# Nanobody variants against a Rhodobacterales DUF600 domain-containing protein

Target: MASINNLIQAIVDNEEEFANEWVSFSAIFGIDTKGRPESSNGYLYTHDDYIAIAPDFFAFEDDVAAYLKDIYGNDKLPIKMLVQFDRLSGRYKTEFEDKDDSRWRVRPADINGYIEELRPKFDQ

Starting nanobody, numbered sequentially along the chain: EVQLVESGGGLVQAGGSLRLFCAASGFTVSSYNMAWLRQAPGKRREWVALINSDGFILYADSVKDRFTISRDNAKNTVSLQMNSLKPEDTAIYFCARRISEDDILWGQGTQVTVSS

Here is the predicted structure of the unmutated complex.
């Protein structure tokens, strides 16, 4: 609880797009063998639209590492992590990828590939 | 009769502190995503802090480390402790229960004025 709360707060603190009105986000981090973020991409969703984002993970790499330590301890780390948060419900979810480096890859030429797939949706 | 009533607002000098209270009736605050928002003169209402049913807390960057949201389940209240107040914190502060995009319960608001 505390480590994921710290991570989500840090994501929100360190991206200027969150200074505007927003509803939810999805942030994807590539993870190195030491549990540090080495890449990021994702989407910020507004009421009517979306914005592609690349969270500045250099500002909060310790928060990422702390969260992964809480989840994985000394076990083999994932290669990617998805963090989702919805400000309307206050709910969050994380998901991990162990093997497929192409999962959640968003290229500049094809940013539409994950827009609706990654929109945060929480069960009833 | 579901309602929210804010209190604790007032006039305070810059650097001072205030504690706002939000009393809920007709529902249990610990079961919902509860939030504080504020509206300064001539500006849009902006989000300040939230606390969800699991105890997850999030702050707007402009108030982080100065404001603390908390919940008292026995009194069925949500509070906002505001420290190191600045003139730009001057606003009407609203408590809200947020269920969905179209289902938000608002209080009447309480005025906070921070003088320089």
């Amino acid at each position: 609880m505390a480590s994921i709360n710290n991570l989500i707060q840090a994501i929100v603190d360190n991206e200027e797009e969150f200074a505007n009105e927003w509803v939810s986000f999805s942030a994807i981090f590539g993870i190195d063998t030491k549990g540090r973020p080495e890449s990021s991409n994702g989407y910020l969703y507004t009421h009517d639209d979306y914005i592609a984002i690349a969270p500045d993970f250099f500002a909060f790499e310790d928060d990422v590492a702390a969260y992964l330590k809480d989840i994985y301890g000394n076990d083999k780390l994932p290669i990617k992590m998805l963090v989702q948060f919805d400000r309307l419900s206050g709910r969050y979810k994380t998901e991990f990828e162990d093997k497929d480096d192409s999962r959640w890859r968003v290229r500049p030429a094809d940013i539409n590939g994950y827009i609706e797939e990654l929109r945060p949706k929480f069960d009833q | 009769e579901v309602q929210l009533v804010e209190s604790g607002g007032g006039l305070v000098q810059a650097g001072g502190s205030l504690r706002l209270f939000c009393a809920a009736s007709g529902f249990t605050v610990s079961s919902y995503n509860m939030a504080w928002l504020r509206q300064a003169p001539g500006k849009r209402r902006e989000w300040v802090a939230l606390i969800n049913s699991d105890g997850f807390i999030l702050y707007a960057d402009s108030v982080k480390d100065r404001f603390t949201i908390s919940r008292d389940n026995a009194k069925n209240t949500v509070s906002l402790q505001m420290n190191s107040l600045k003139p730009e914190d001057t606003a009407i502060y609203f408590c809200a229960r947020r269920i969905s995009e179209d289902d938000i319960l608002w209080g009447q608001g309480t005025q906070v004025t921070v003088s320089s």

All structures and binding changes here are computed predictions, unconfirmed by measurement.

## Asp54Val

Binder Asp54, in CDR2, has no steady contact with the target. Introduced into the starting design, our initial lead, Asp54Val produces a large predicted loss in binding. The variant cannot be placed reliably, which the contacts do not explain. Branched valine may suit the loop's shape poorly.

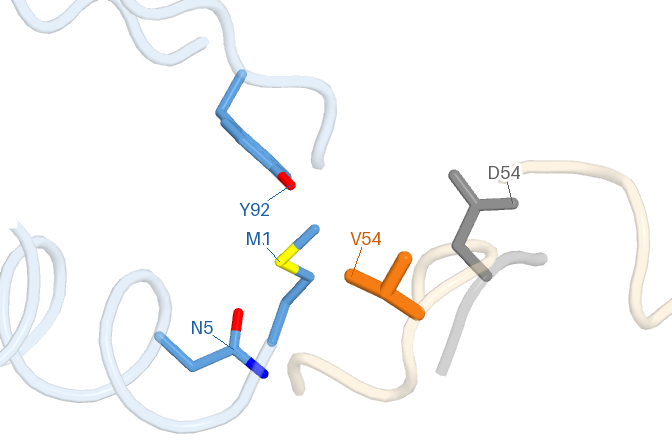
Asp54Val near target Met1, Asn5 and Tyr92, with the old side chain gray, the new one orange and target residues blue. Only one of the repeated predictions is pictured each time, with dashes for its possible hydrogen bonds; the description keeps to bonds found in a majority of the models.

## Asn52Leu + Arg98Leu

Binder Asn52 (CDR2) hydrogen-bonds to the backbone of target Gly90. Arg98 (CDR3) rests against target Leu88, near the like-charged Arg87. The modeled complex suggests that the pair leaves binding about the same, so the current lead stays.

Both leucines keep their neighbors, and Leu52 adds target Phe85, but the Gly90 hydrogen bond goes. Binder Asn33 loses target Arg87 and Ser89, and binder Phe56 loses Tyr92, while framework Arg44 and Trp47 find new partners. Relief of charge repulsion may offset the lost hydrogen bonds.

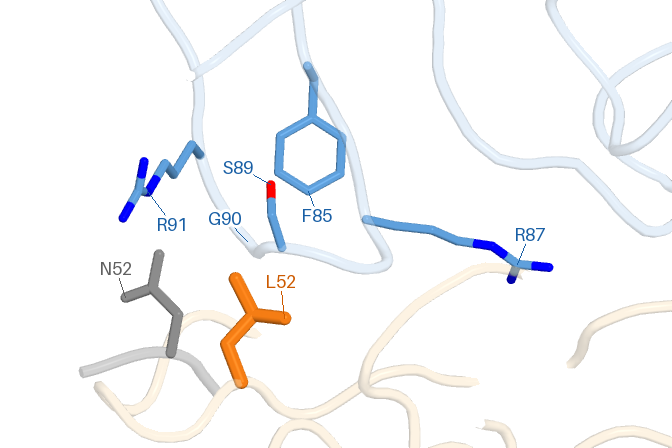
Asn52Leu with target Phe85, Gly90 and Arg91.

## Leu50Asn + Leu58Gly

In CDR2, binder Leu50 lies against target Arg87, and Leu58 sits among target Ile8, Gln9, Val12, Trp22 and Phe85. Against the current lead, the prediction is far worse, with no dependable binding geometry. Glycine would leave a largely hydrophobic patch uncovered, though Asn50 may share the responsibility.

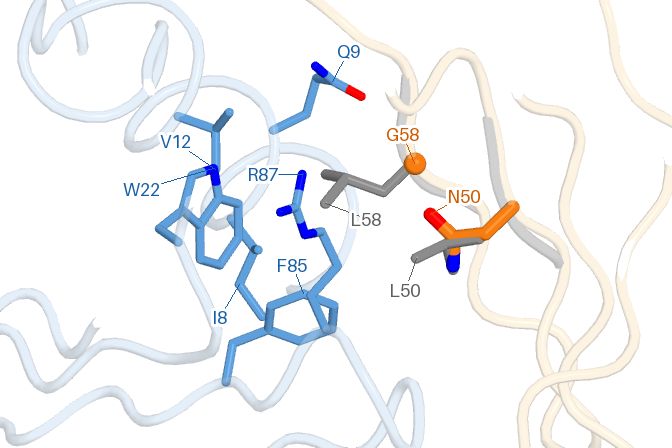
Leu50Asn + Leu58Gly overlaid on the lead's pose, with target Ile8, Val12, Trp22, Phe85 and Arg87.

## Leu58Asp + Tyr59Arg

Binder Leu58 covers that same patch, and its CDR2 neighbor Tyr59 hydrogen-bonds through its backbone to target Gln9. The pair seems to diminish predicted affinity sharply, leaving the pose uncertain. Burying a carboxylate among nonpolar groups is a likely cost, although Arg59 is not tested separately.

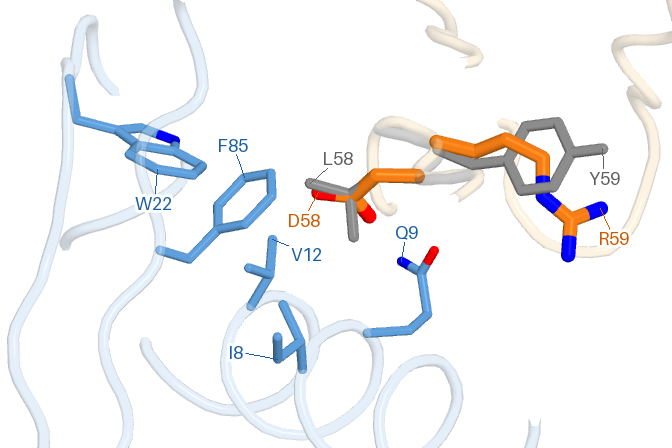
Leu58Asp + Tyr59Arg overlaid on the lead's pose, with target Ile8, Gln9, Val12 and Trp22.

## Gly55Val + Phe56Tyr

In CDR2, binder Gly55 only grazes target Asn5, while Phe56 nestles against target Asn5, Ile8, Phe85 and Tyr92. Introduced into the current lead, these replacements produce a large computed loss in binding. No convincing complex emerges. The added hydroxyl may not fit, or valine may strain a turn that needs glycine.

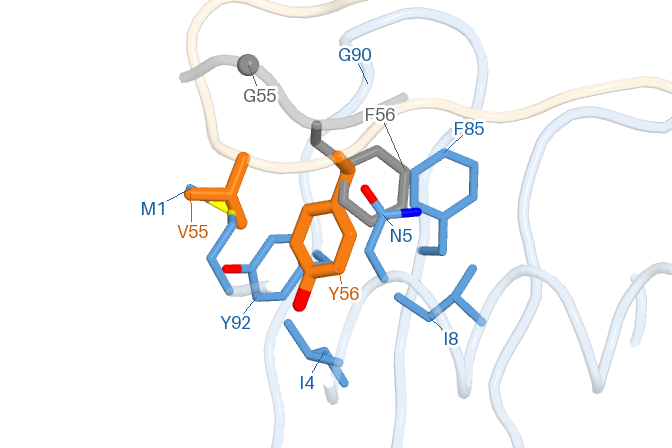
Gly55Val + Phe56Tyr overlaid on the lead's pose, with target Asn5, Ile8, Phe85 and Tyr92.

## Ser31Asp + Ile99His

Neither binder Ser31 (CDR1) nor Ile99 (CDR3) touches the target consistently. The modeled complex suggests that this pair tightens binding, and the variant becomes the current lead.

His99 reaches target Gln124, while Asp31 makes no steady contact. In the framework, Trp47 gains target Trp22 and Asp61 meets target Asp13. A slightly broader interface may explain the gain, but neither replacement can be credited alone.

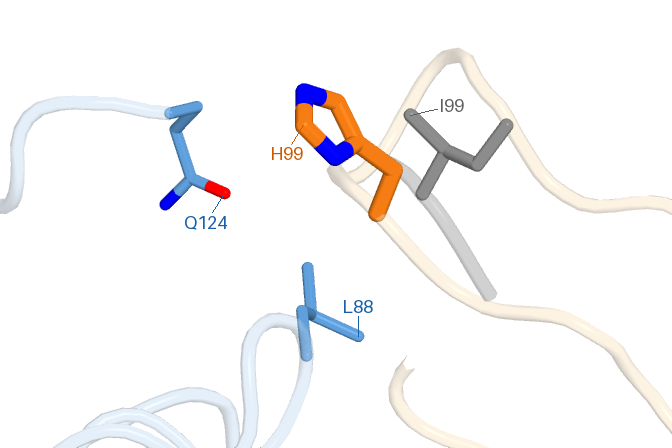
Ile99His with target Leu88 and Gln124.

## Phe56Ile + His99Tyr

Binder Phe56 sits against target Ile8, Phe85 and their neighbors, and His99 touches target Gln124. This variant is predicted to be far worse than the current lead and has no trustworthy pose. Isoleucine is hydrophobic but may be a poor substitute for a flat ring. The part played by Tyr99 is unresolved.

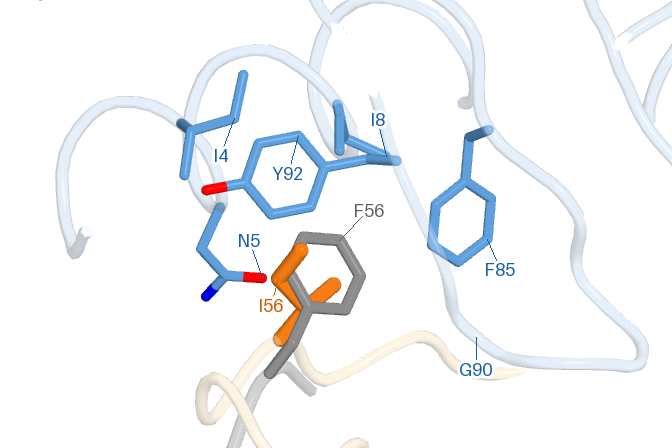
Phe56Ile with target Asn5, Ile8, Phe85 and Tyr92.

## Asp54His + Tyr59Leu

Binder Asp54 now brushes target Met1, and the Tyr59 backbone bonds to target Gln9. Together the replacements seem to cut predicted affinity severely, and the placement becomes unreliable. Leucine could keep a backbone bond, so the contacts offer little explanation. The earlier Asp54Val result makes position 54 a suspect.

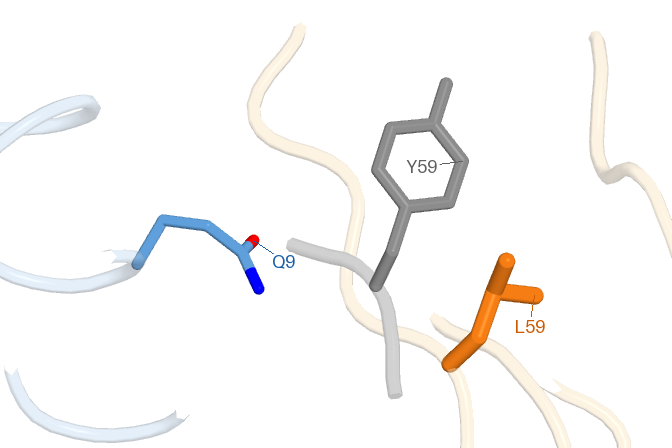
Tyr59Leu with target Gln9.

## Phe56Gln + Arg98Leu

Binder Phe56 contacts the target's Phe85 and Tyr92 rings, and Arg98 lies by target Leu88 and Arg87. Introduced into the current lead, the pair produces a steep predicted loss in binding, with no well-defined complex. Leu98 was tolerated alongside Leu52, so polar glutamine in the ring's place is the likelier cause.

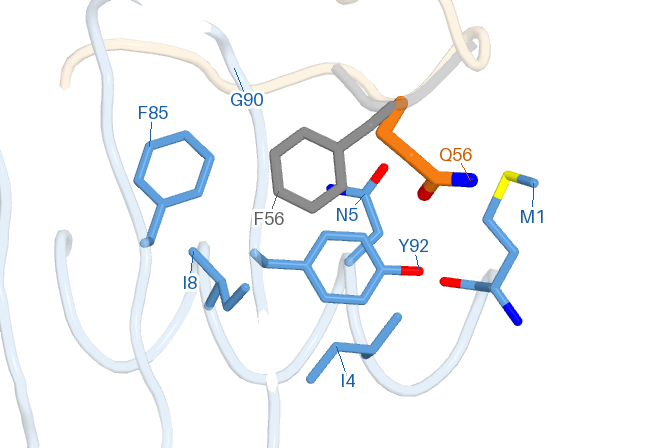
Phe56Gln overlaid on the lead's pose, with target Ile8, Phe85 and Tyr92.

## Glu101Pro

Binder Glu101, in CDR3, hydrogen-bonds to target His47 and leans on both His47 and Leu88. The modeled complex suggests that Glu101Pro loosens binding relative to the current lead. Proline keeps both neighbors but loses the hydrogen bond, which probably accounts for some of the drop. Binder Trp47 also parts from target Trp22.

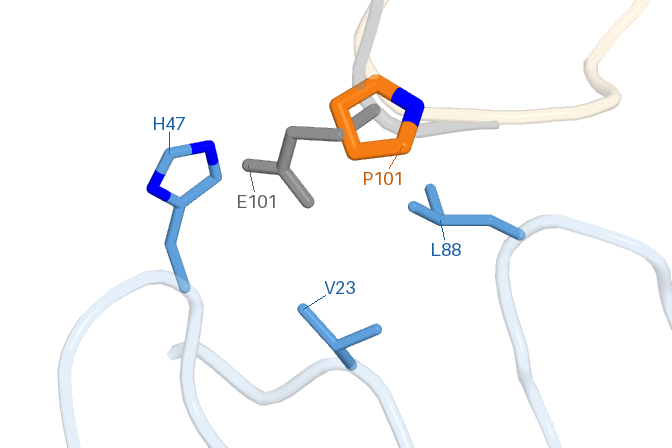
Glu101Pro with target Val23, His47 and Leu88.

## Ser53Asp + Ile57Thr

In CDR2, binder Ser53 has no regular target partner, and the Ile57 backbone hydrogen-bonds to target Asn5. The computed binding is better, and this variant takes over as the current lead.

Asp53 forms a salt bridge with target Arg91, and Thr57 preserves the backbone bond, although binder Trp47 loses target Trp22. The new charge pair is a plausible source of the gain, but the replacements are not tested apart.

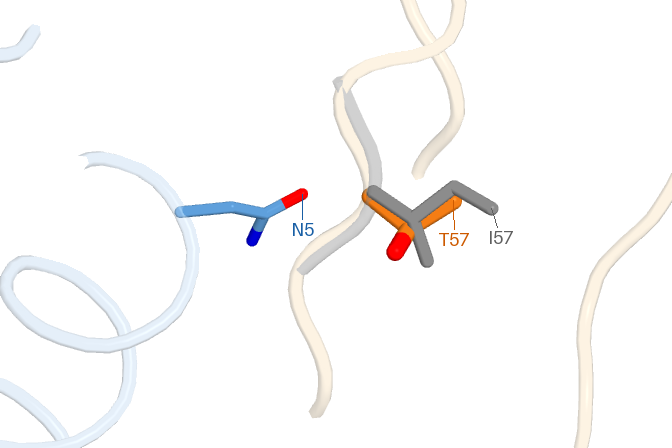
Ile57Thr with target Asn5.

## Phe56Pro

Binder Phe56 still bridges the target's helical Asn5 and Ile8 and its strand residues Phe85 and Tyr92. Phe56Pro seems to diminish predicted affinity drastically, and no credible pose remains. This single replacement shows that the position is sensitive, probably through lost ring contacts, though proline also constrains the backbone.

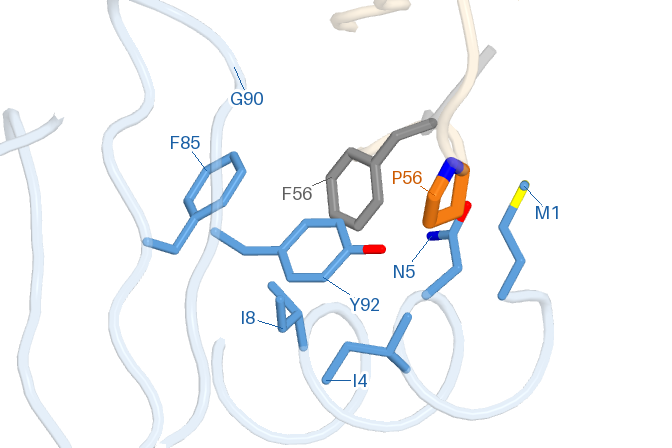
Phe56Pro overlaid on the lead's pose, with target Asn5, Ile8, Phe85 and Tyr92.

## Tyr59Lys

Binder Tyr59 engages target Gln9 through its backbone. Introduced into the current lead, Tyr59Lys produces essentially no net change in predicted binding and is not kept. Lys59 retains the hydrogen bond, while framework Lys64 loses touch with Gln9. A backbone contact plausibly leaves some freedom in the side chain.

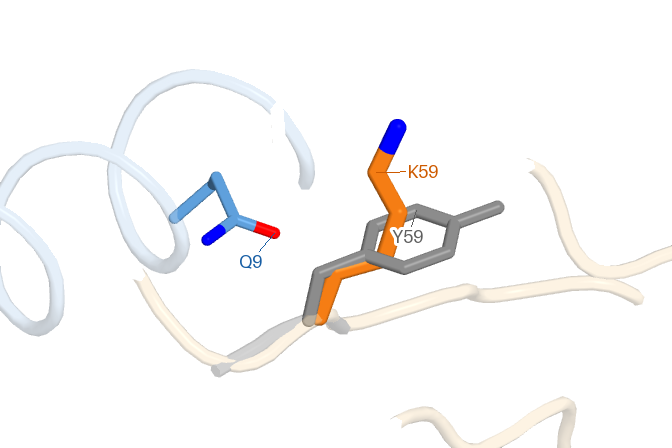
Tyr59Lys with target Gln9.

## Asn52Leu + His99Glu

Binder Asn52 bonds to the target Gly90 backbone, and His99 now only skims target Leu88 and Ser89. The modeling suggests that the pair greatly loosens binding, leaving the orientation unresolved. Leu52 was tolerated with Leu98 in an earlier background. Either Glu99 is unfavorable, or losing the Gly90 bond matters more while Arg98 remains.

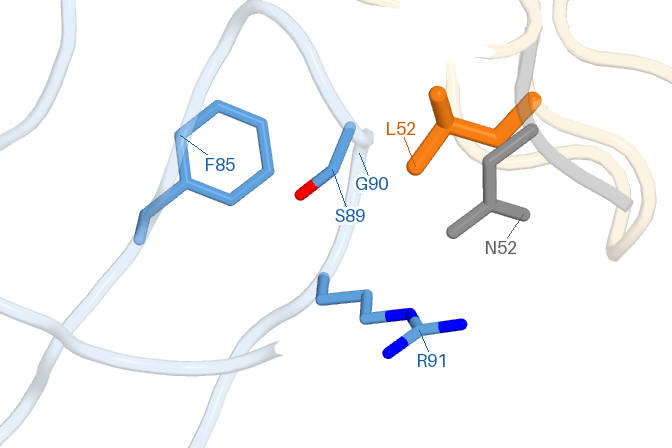
Asn52Leu with target Phe85, Ser89, Gly90 and Arg91.

## Asn33Arg + Asp54Gly

Binder Asn33 (CDR1) hydrogen-bonds to the backbone of target Arg87 and Leu88 and touches Ser89. Asp54 lies at the fringe of target Met1 and Arg91. The prediction is far worse than for the current lead, without a reliable complex. Arginine could disrupt those bonds and bring positive charge toward two target arginines, while glycine removes a nearby acid.

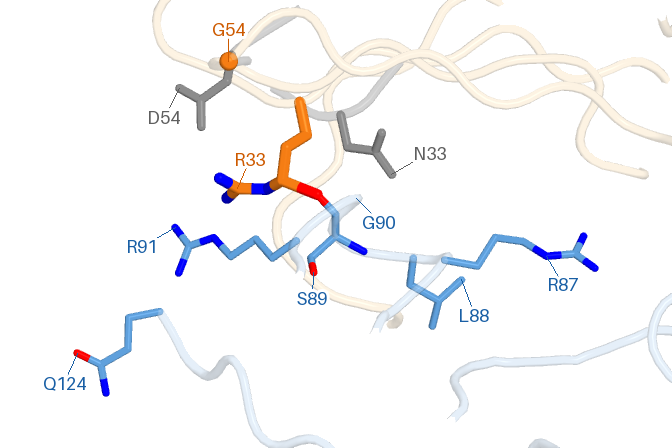
Asn33Arg + Asp54Gly with target Arg87, Leu88, Ser89 and Arg91.

## Arg98Phe

Binder Arg98 contacts target Leu88 while holding its positive charge near target Arg87. Arg98Phe seems to enhance predicted affinity and is carried forward. Phenylalanine keeps the Leu88 contact without the repulsion, a likely reason for the gain. Leu98 also removes the charge, but its companion replacements may have masked any benefit.

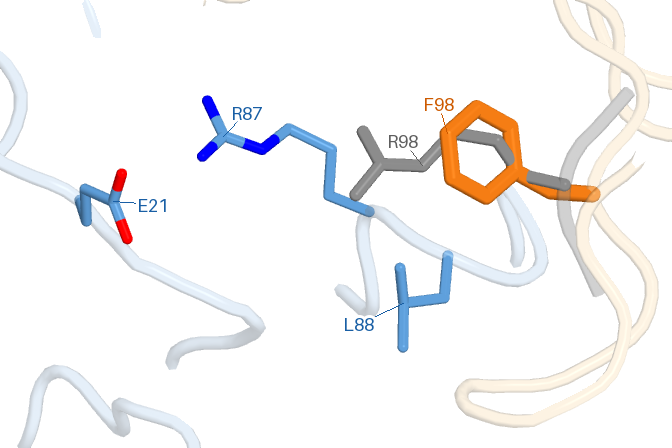
Arg98Phe with target Glu21, Arg87 and Leu88.

## The resulting design

The best design carries Ser31Asp + Ser53Asp + Ile57Thr + Arg98Phe + Ile99His. It is predicted to bind far better than the start, with a confidently modeled interface.

Sequence: EVQLVESGGGLVQAGGSLRLFCAASGFTVSDYNMAWLRQAPGKRREWVALINDDGFTLYADSVKDRFTISRDNAKNTVSLQMNSLKPEDTAIYFCARFHSEDDILWGQGTQVTVSS

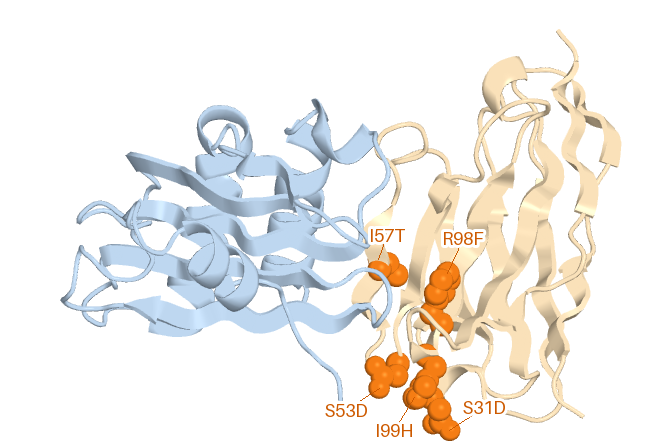
The whole final complex, with the target pale blue, the binder pale orange and the replaced side chains as orange spheres.

## What this target wants from a binder

The predictions favor a hydrophobic center in CDR2, with Phe56 and Leu58 covering target Ile8, Val12, Trp22, Phe85 and Tyr92. Every variant altering either fares far worse, though most carry a second replacement.

Around the target's Arg87 to Arg91 stretch, they favor small amides at binder 33 and 52 for backbone hydrogen bonds, and an uncharged aromatic at 98 against Leu88. Acids suit 53 and 54, which both form salt bridges with Arg91 in the final model. Binder Trp47 and Leu50 flank target Arg87, Glu101 bonds to target His47, and Lys64 pairs with target Asp13. Positions 57 and 59 bond through their backbones and accept threonine and lysine, respectively.

The models argue against shrinking or adding polarity to the hydrophobic center, placing positive charge near Arg87, removing the Glu101 hydrogen bond, or treating Asp54 as expendable because it initially makes so little contact.